# Minibinder edits against a DUF3574 protein

The target was a DUF3574 domain-containing protein from Pseudomonadota.

Target sequence: MPKHHLVQLLLPLFDGTGAAVPKAAFDDVRETLVARFGGLTAYSQSPARGLWKDEDRSTDEPVKDVIVVYEVMVEDLDPQWWAAYRQALAQSFGQKELVVRALGIQPL

Starting binder: NEMSEEDEEMMEYVKERMLENFERDMENADSPEEAKEKYEKVMEQAKAIFDLLAEEGGIDDSFYRILEELLESMERIYEEYLEKNQ

Here is the predicted structure of the unmutated complex.
């Protein structure tokens, strides 16, 4: 039913070794999302906030305590494109897996 | 601003993480040349990360104070490294 989705990219500030992710990686994501979808909403999330910090990951993951969330609204979710992009993001952010969520929405 | 207070706690946490990493980098450097290279790279990374946080959360007096504390602390750690390796 929903033709619109809110896609959330959970981008960590620190990679799987604990090192800071270069700003260029975040800039590349911003540029890609703006070019493809016309814009994005961004906000940060920390351990003290809790709202976006449900534990989808096991307790043996070493680093996921500070993230930047990029959100885009998309029509007609393209699953092949997002699958490929998610893999590219995991490499850029030094993660085995990177969380990307798509929520069906009704624009009001 | 509630967003400012939560952002301040996050920036303090990021500062602590980067300082811990940098202290380890200096302790584990294999040569003064490696230590210098890491110092210069980490100083640039700290500025870039705080630029990113400013774009997402905004800028106020706390932002500048925390960034300044981070840069000054890394500089002090590096100066101590240099004194030990004269």
């Amino acid at each position: 039913m929903p033709k619109h989705h809110l896609v959330q990219l959970l981008l960590p500030l620190f990679d799987g070794t604990g090192a800071a992710v270069p700003k260029a990686a975040f800039d590349d994501v911003r540029e890609t999302l703006v070019a493809r979808f016309g814009g994005l909403t961004a906000y940060s999330q920390s351990p003290a906030r809790g709202l976006w910090k449900d534990e989808d990951r096991s307790t043996d993951e070493p680093v996921k305590d500070v993230i930047v969330v990029y959100e885009v609204m998309v029509e007609d979710l393209d699953p092949q494109w997002w699958a490929a992009y998610r893999q590219a993001l995991a490499q850029s952010f030094g993660q085995k897996e990177l969380v990307v969520r798509a929520l069906g929405i009704q624009p009001l | 601003n509630e967003m400012s207070e939560e952002d301040e706690e996050m920036m303090e946490y990021v500062k602590e993480r980067m300082l811990e990493n940098f202290e380890r980098d200096m302790e584990n450097a294999d040569s003064p040349e490696e230590a210098k290279e890491k110092y210069e790279k980490v100083m640039e990374q700290a500025k870039a990360i705080f630029d990113l946080l400013a774009e997402e959360g905004g800028i106020d007096d706390s932002f500048y104070r925390i960034l300044e504390e981070l840069l000054e602390s890394m500089e002090r750690i590096y100066e101590e490294y240099l004194e030990k390796n004269q």

All structures and binding effects were computed rather than measured.

## 1. M10Q and L52V

In the starting binder, the first parent, M10 on helix 1 packed against target S44, S46 and V66, and L52 on helix 2 rested on target F26. Together, M10Q and L52V were predicted to impair binding. The mutant could not be placed reliably on the target. A polar amide and a shorter side chain may both have reduced nonpolar packing, but their effects could not be separated.

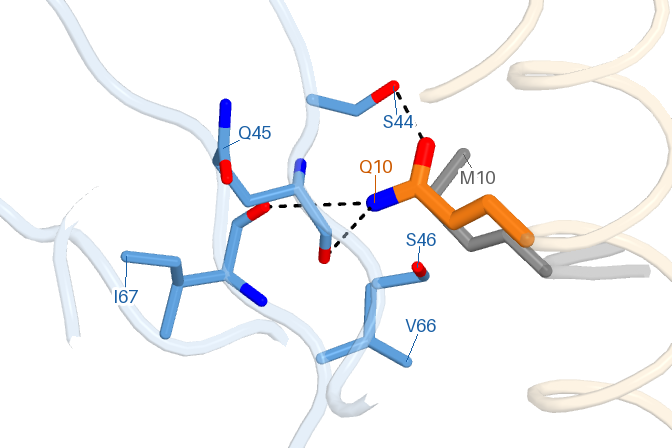
M10Q near target S44, S46 and V66, with the old side chain gray, the new one orange and target residues blue. Only one of the repeated predictions is pictured each time, with dashes for its possible hydrogen bonds; some don't hold up in repeat predictions, and the text doesn't count them.

## 2. L71I

Binder L71, on helix 3, had no consistent contact with the target. Changing it to isoleucine was predicted to be neutral. I71 also stayed clear of the interface, where a swap between such similar side chains presumably mattered little.

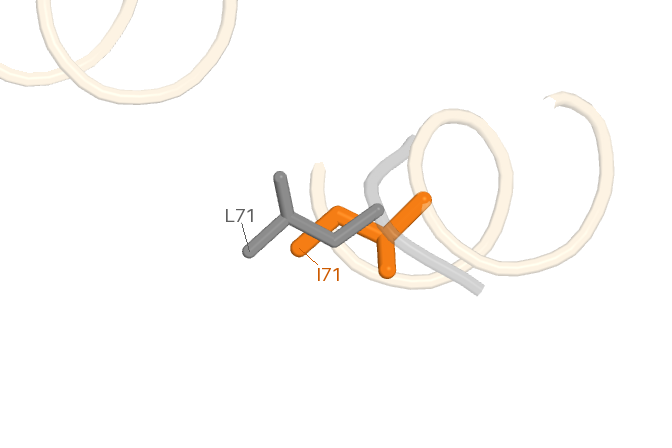
L71I, with no target residue close enough to draw.

## 3. E9R

E9R reversed the charge of a helix 1 residue that made no lasting target contact. The mutant ranked worse. R9 found no partner either, while binder A48 left target K23, binder Q45 and I49 reached target A20, and I49 also met target F14. Repulsion from nearby target R57 was possible, but the contacts did not explain the result.

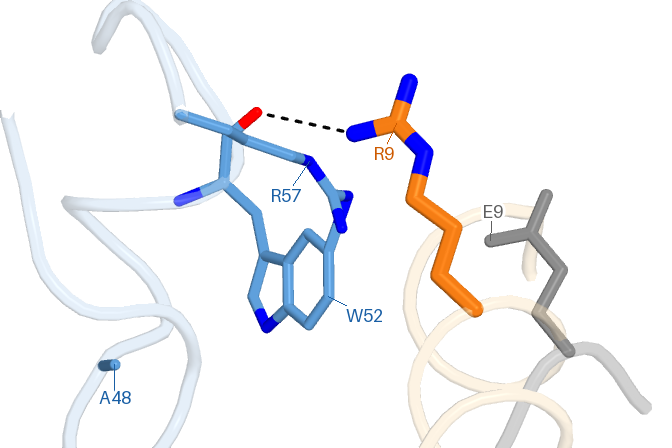
E9R with target A48, W52 and R57.

## 4. M3E and A48Y

Binder M3 lay in a loop without steady target contact, and A48 on helix 2 touched target K23. With M3E and A48Y, predicted binding was essentially unchanged. E3 grazed target R49 and Y48 covered target K23 and F26, while binder M10 lost target S44. There appeared to be room for a ring at position 48, though the pair brought no net gain.

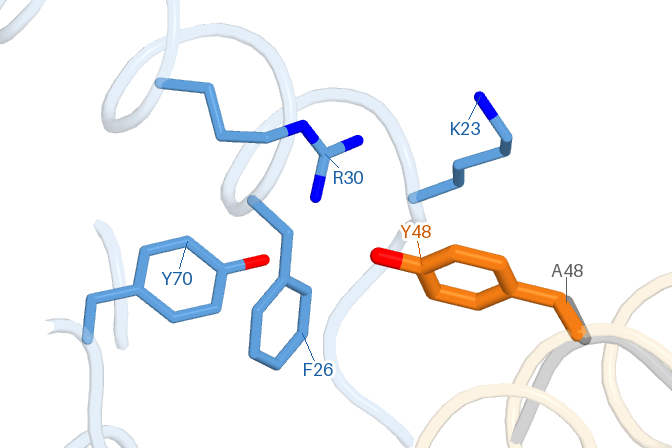
A48Y near target K23 and F26, with the old binder laid onto the new pose.

## 5. L52Y and E56W

On helix 2, L52 packed against target F26, while E56 formed a salt bridge with target R30 and touched target A42. Introducing L52Y and E56W gave a far poorer predicted binder. No dependable pose emerged. The two large rings may have overfilled the space against the target, although neither was tested alone.

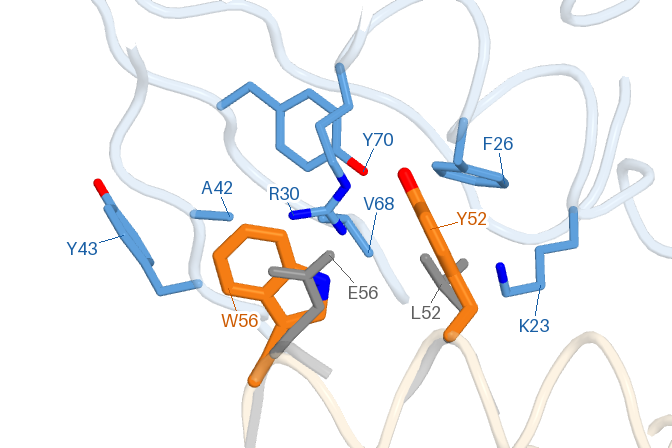
L52Y and E56W near target F26, R30, A42 and Y70, with the mutant laid onto the parent's pose.

## 6. A48G

A48G removed the helix 2 methyl group that touched target K23. The edit was predicted to improve binding, and the mutant became the parent. G48 only brushed K23, but binder Q45 and I49 now packed against target A20. The helix may have settled differently against that target loop. Simple relief of crowding was a doubtful explanation, since mutant 4 had accommodated tyrosine here.

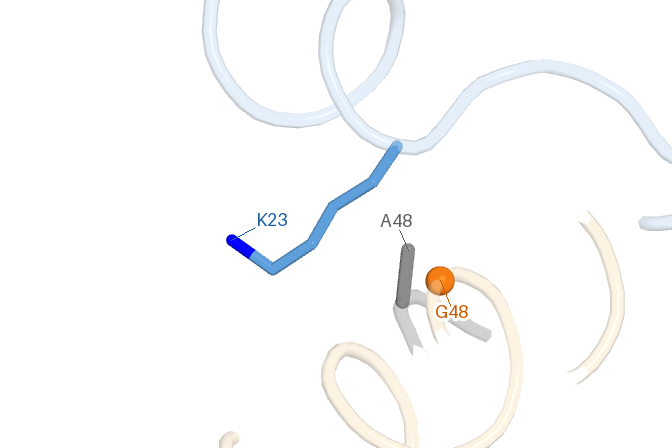
A48G beside target K23.

## 7. Q45Y and D51Q

In the new parent, helix 2 residues Q45 and D51 lay against target A20 and K23, respectively. The combination of Q45Y and D51Q ranked worse. Y45 reached target A20 and P22, but Q51 had no stable partner. Binder I49 also lost target A20, while binder E56 regained target A42. Removing a negative charge beside the lysine may have cost something, as may the ring's bulk.

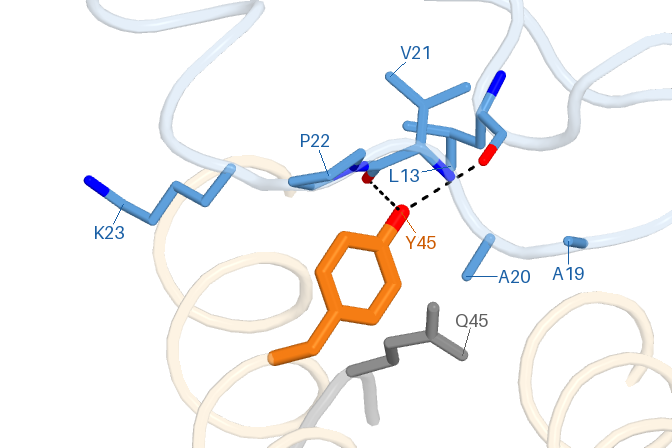
Q45Y near target A20, V21, P22 and K23.

## 8. E75R

E75R reversed a charge on helix 3, at a position with no regular target contact. The mutant ranked about level with the parent. R75 was likewise out of reach, probably too distant for its charge to matter.

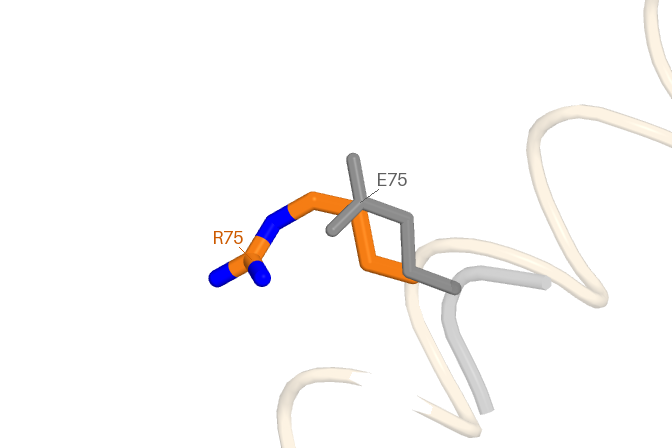
E75R, with no target residue near enough to show.

## 9. E56V

By this stage, binder E56 packed against target V68 and no longer bridged to target R30. Replacing it with valine was predicted to be beneficial, and E56V was carried forward. V56 sat on target A42, although binder E55 lost its own salt bridge to R30. A compact nonpolar side chain probably suited these target strands better than an unpaired carboxylate, which is costly to remove from water.

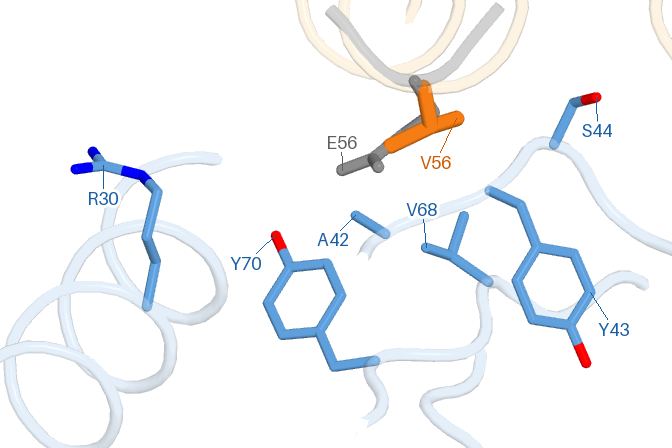
E56V among target R30, A42, S44 and V68.

## 10. V56F

V56F enlarged the helix 2 side chain that had just settled on target A42. This mutant was a poorer predicted binder than its parent. F56 spread across target A42, Y43, S44 and V68, so broader contact did not mean a better fit. The ring may have been too bulky, consistent with the tryptophan in mutant 5.

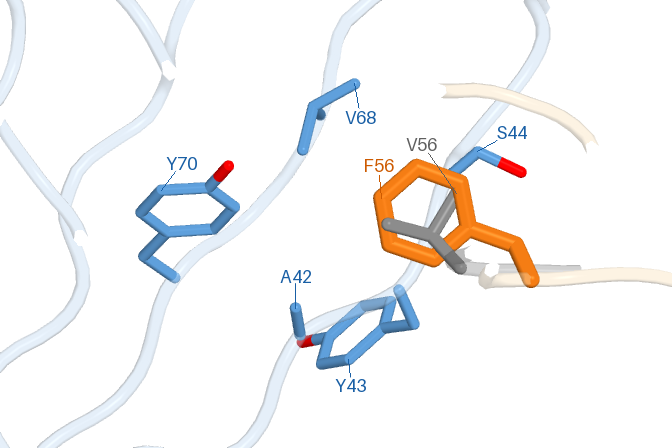
V56F with target A42, Y43, S44 and V68.

## 11. Y13L and M18F

On helix 1, Y13 hydrogen-bonded to target D65 and packed against target V66, while M18 touched target F14. Y13L with M18F ranked better, and both edits entered the parent. L13 gave up the hydrogen bond but nestled against target P47 and V66, and F18 lay on target F14 and A20.

Helix 2 adjusted too: binder Q45 hydrogen-bonded to the backbone of target A20, binder I49 moved from A20 to target L13, and binder L52 added target K23. Better nonpolar packing on the target's loops was a plausible reason, but neither edit could be credited individually.

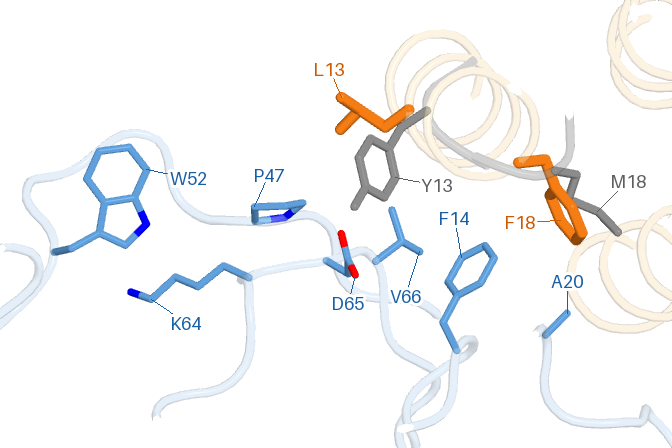
Y13L and M18F near target F14, A20, P47, D65 and V66.

## 12. R17Q

Binder R17, on helix 1, packed against target F14 and formed a salt bridge with target D65. Substituting glutamine was predicted to be deleterious. Q17 still touched F14, but the bridge was gone, and binder L13 slipped off target P47. The shorter, uncharged side chain probably could not replace arginine's pairing with the aspartate.

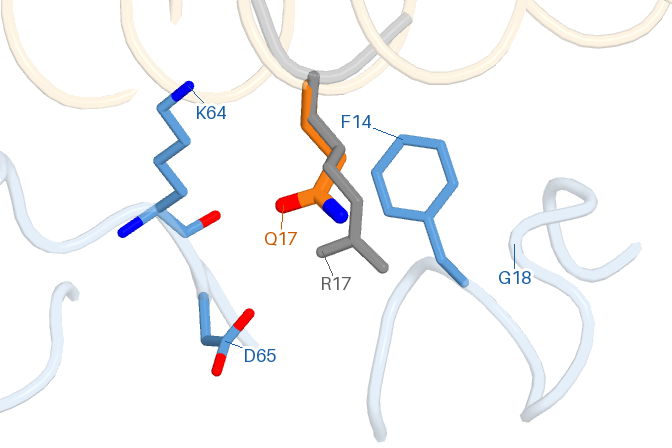
R17Q near target F14 and D65.

## 13. M11L and R17Q

This mutant paired M11L, at a helix 1 position without steady target contact, with R17Q, at the arginine that met target F14 and D65. It ranked below the parent. L11 stayed off the target, Q17 kept only F14, and binder V56 picked up target V68. As in mutant 12, the missing salt bridge was the likely cause.

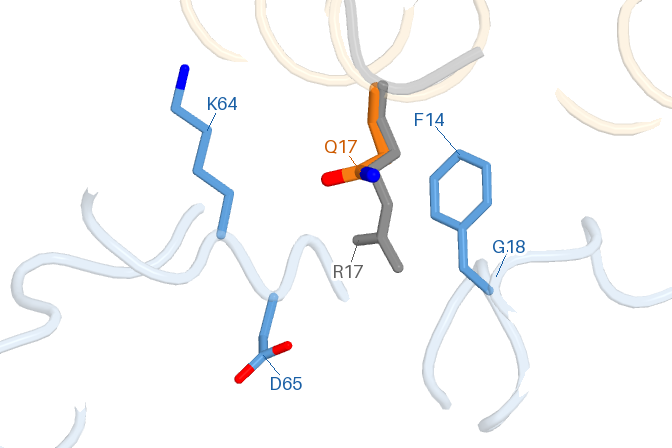
R17Q in the M11L mutant, with target F14 and D65.

## 14. E12A

E12A trimmed a helix 1 glutamate that had no persistent target partner. No real change in binding was predicted. Binder A12 made no steady contact either, suggesting that the interface did not depend on this charge.

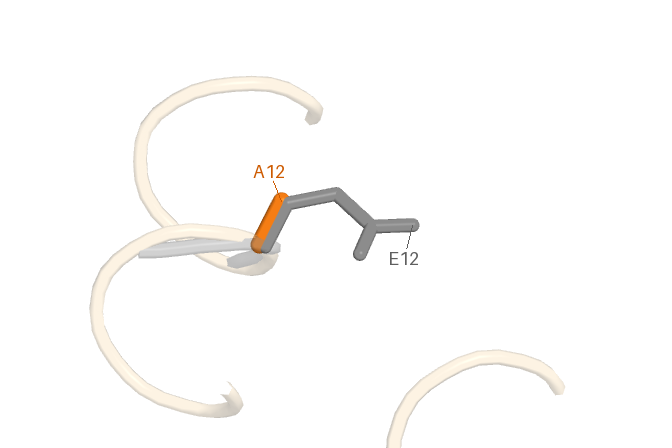
E12A, with no target residue within drawing range.

## 15. E6I

Binder E6, early in helix 1, only skimmed target S46. The E6I edit was predicted to impair binding. I6 made no lasting contact, and binder L53 lost its packing against target L13. That distant change suggested a shifted pose, but the contacts gave no clear cause.

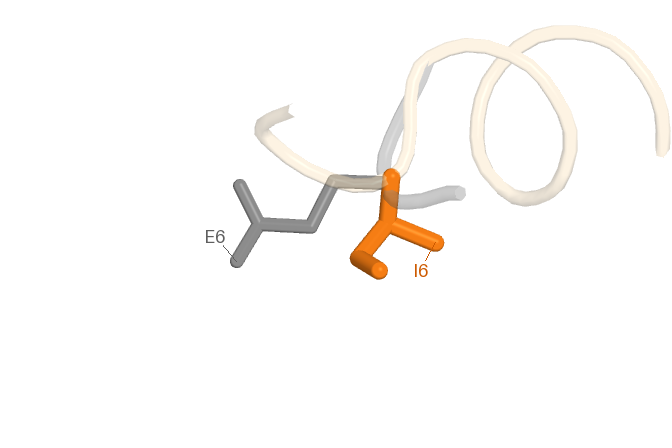
E6I, with no target residue close enough to appear.

## 16. E6K and R17Q

E6K reversed the binder charge beside target S46, and R17Q replaced the arginine that engaged target F14 and D65. The result was a poorer predicted binder. K6 still grazed S46, and Q17 touched target F14 and V63 without a salt bridge.

Elsewhere on the binder, V14 shifted from target V66 to F14, V56 gained target V68, Q45 lost its hydrogen bond, and L52 left target K23. R17Q had ranked worse alone, so the effect of E6K remained uncertain.

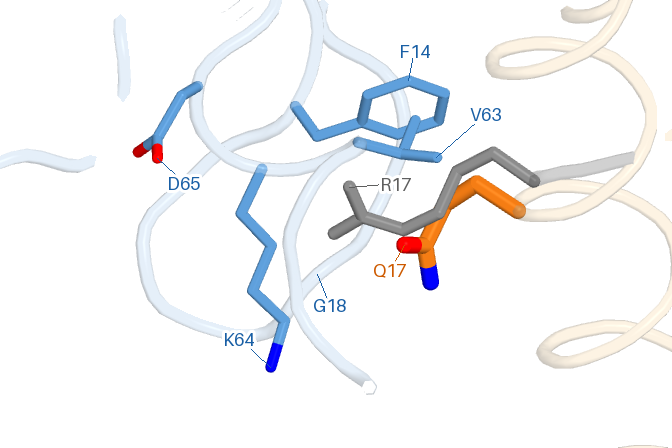
R17Q in the E6K mutant, with target F14, V63 and D65.

## 17. L53A

L53A shortened a helix 2 leucine that packed against target L13. The mutant ranked far worse. A53 no longer reached the target, and helix 1 contacts rearranged: binder D7 and E9 hydrogen-bonded to target S44 and S46, respectively, and binder V14 traded target V66 for F14. Binder R17 lost its salt bridge and Q45 its hydrogen bond. The leucine probably filled a hydrophobic space that kept both helices seated.

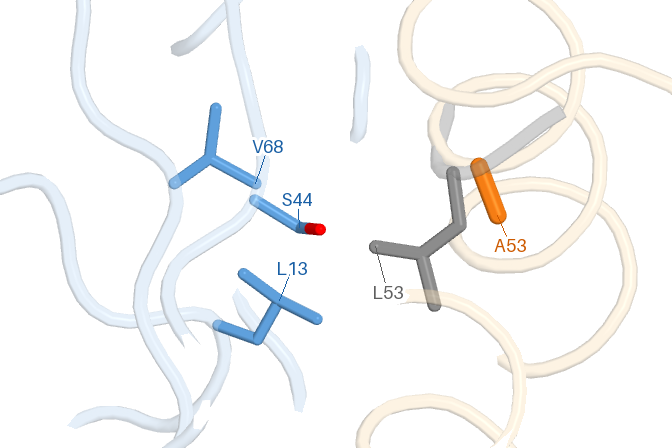
L53A with target L13, S44 and V68.

## 18. I49W and L53M

Helix 2 residues I49 and L53 both leaned on target L13. Changing them to tryptophan and methionine, respectively, was predicted to be strongly deleterious. W49 hardly reached L13, and M53 had no steady contact. Binder L52 lost target V68, while binder D7 hydrogen-bonded to target S44 and binder V14 gained target F14. This patch seemed to need the right shape as well as hydrophobicity, though either edit could have been responsible.

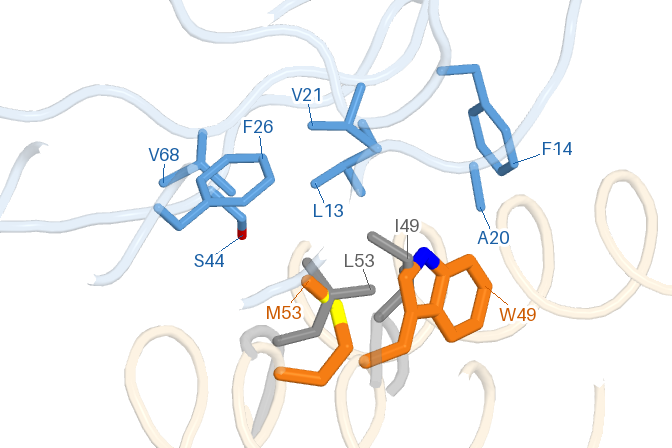
I49W and L53M near target L13, F14, F26 and V68.

## 19. E9Y and F18I

Binder E9 had no steady target contact, whereas F18, further along helix 1, covered target F14 and A20. The mutant carrying E9Y and F18I ranked worse. Y9 packed against target R49, and I18 kept only F14. Binder I49 moved from target L13 to F14 and A20, and binder Q45 lost its hydrogen bond. Losing the ring at position 18 may have hurt, but so may losing E9, given mutant 3.

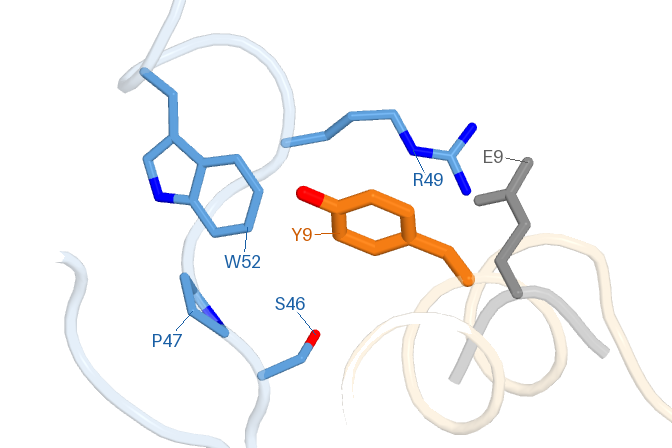
E9Y near target S46, P47, R49 and W52.

## Final design and target preferences

Mutant 11 was the best design overall. It carried Y13L, M18F, A48G and E56V, had a confidently modelled interface and ranked far better than the starting binder.

Final binder: NEMSEEDEEMMELVKERFLENFERDMENADSPEEAKEKYEKVMEQAKGIFDLLAEVGGIDDSFYRILEELLESMERIYEEYLEKNQ

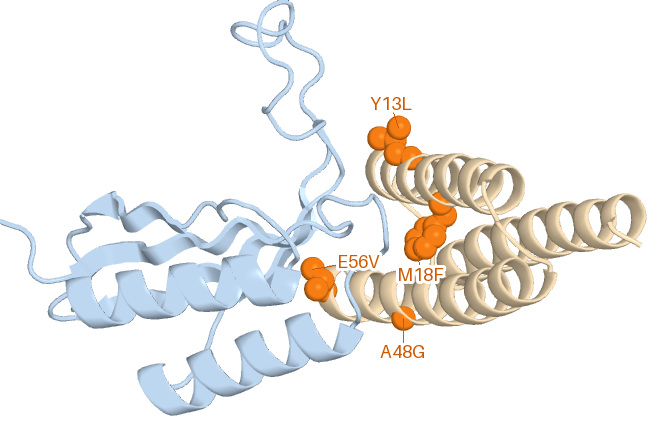
The final complex, with the target pale blue, the binder pale orange and the changed side chains as orange spheres.

The predictions favored closely fitting nonpolar side chains on binder helices 1 and 2. Single edits supported leucine at 53 against target L13, compact valine at 56 on target A42, glycine at 48, and arginine at 17 to pair with target D65. Paired edits gave less direct support for binder M10 and L13 on target V66, F18 on target F14 and A20, I49 on target L13, and L52 on target F26. Binder Q45, hydrogen-bonded to the backbone of target A20, and D51, beside target K23, also appeared worth keeping.

The predictions disfavored shortening binder L53, neutralizing R17 and placing a large ring at 56, and probably also at 49 or 52. They favored leaving binder E6 and E9 alone despite their scant contact, whereas the edits tried at 12, 71 and 75 made little difference.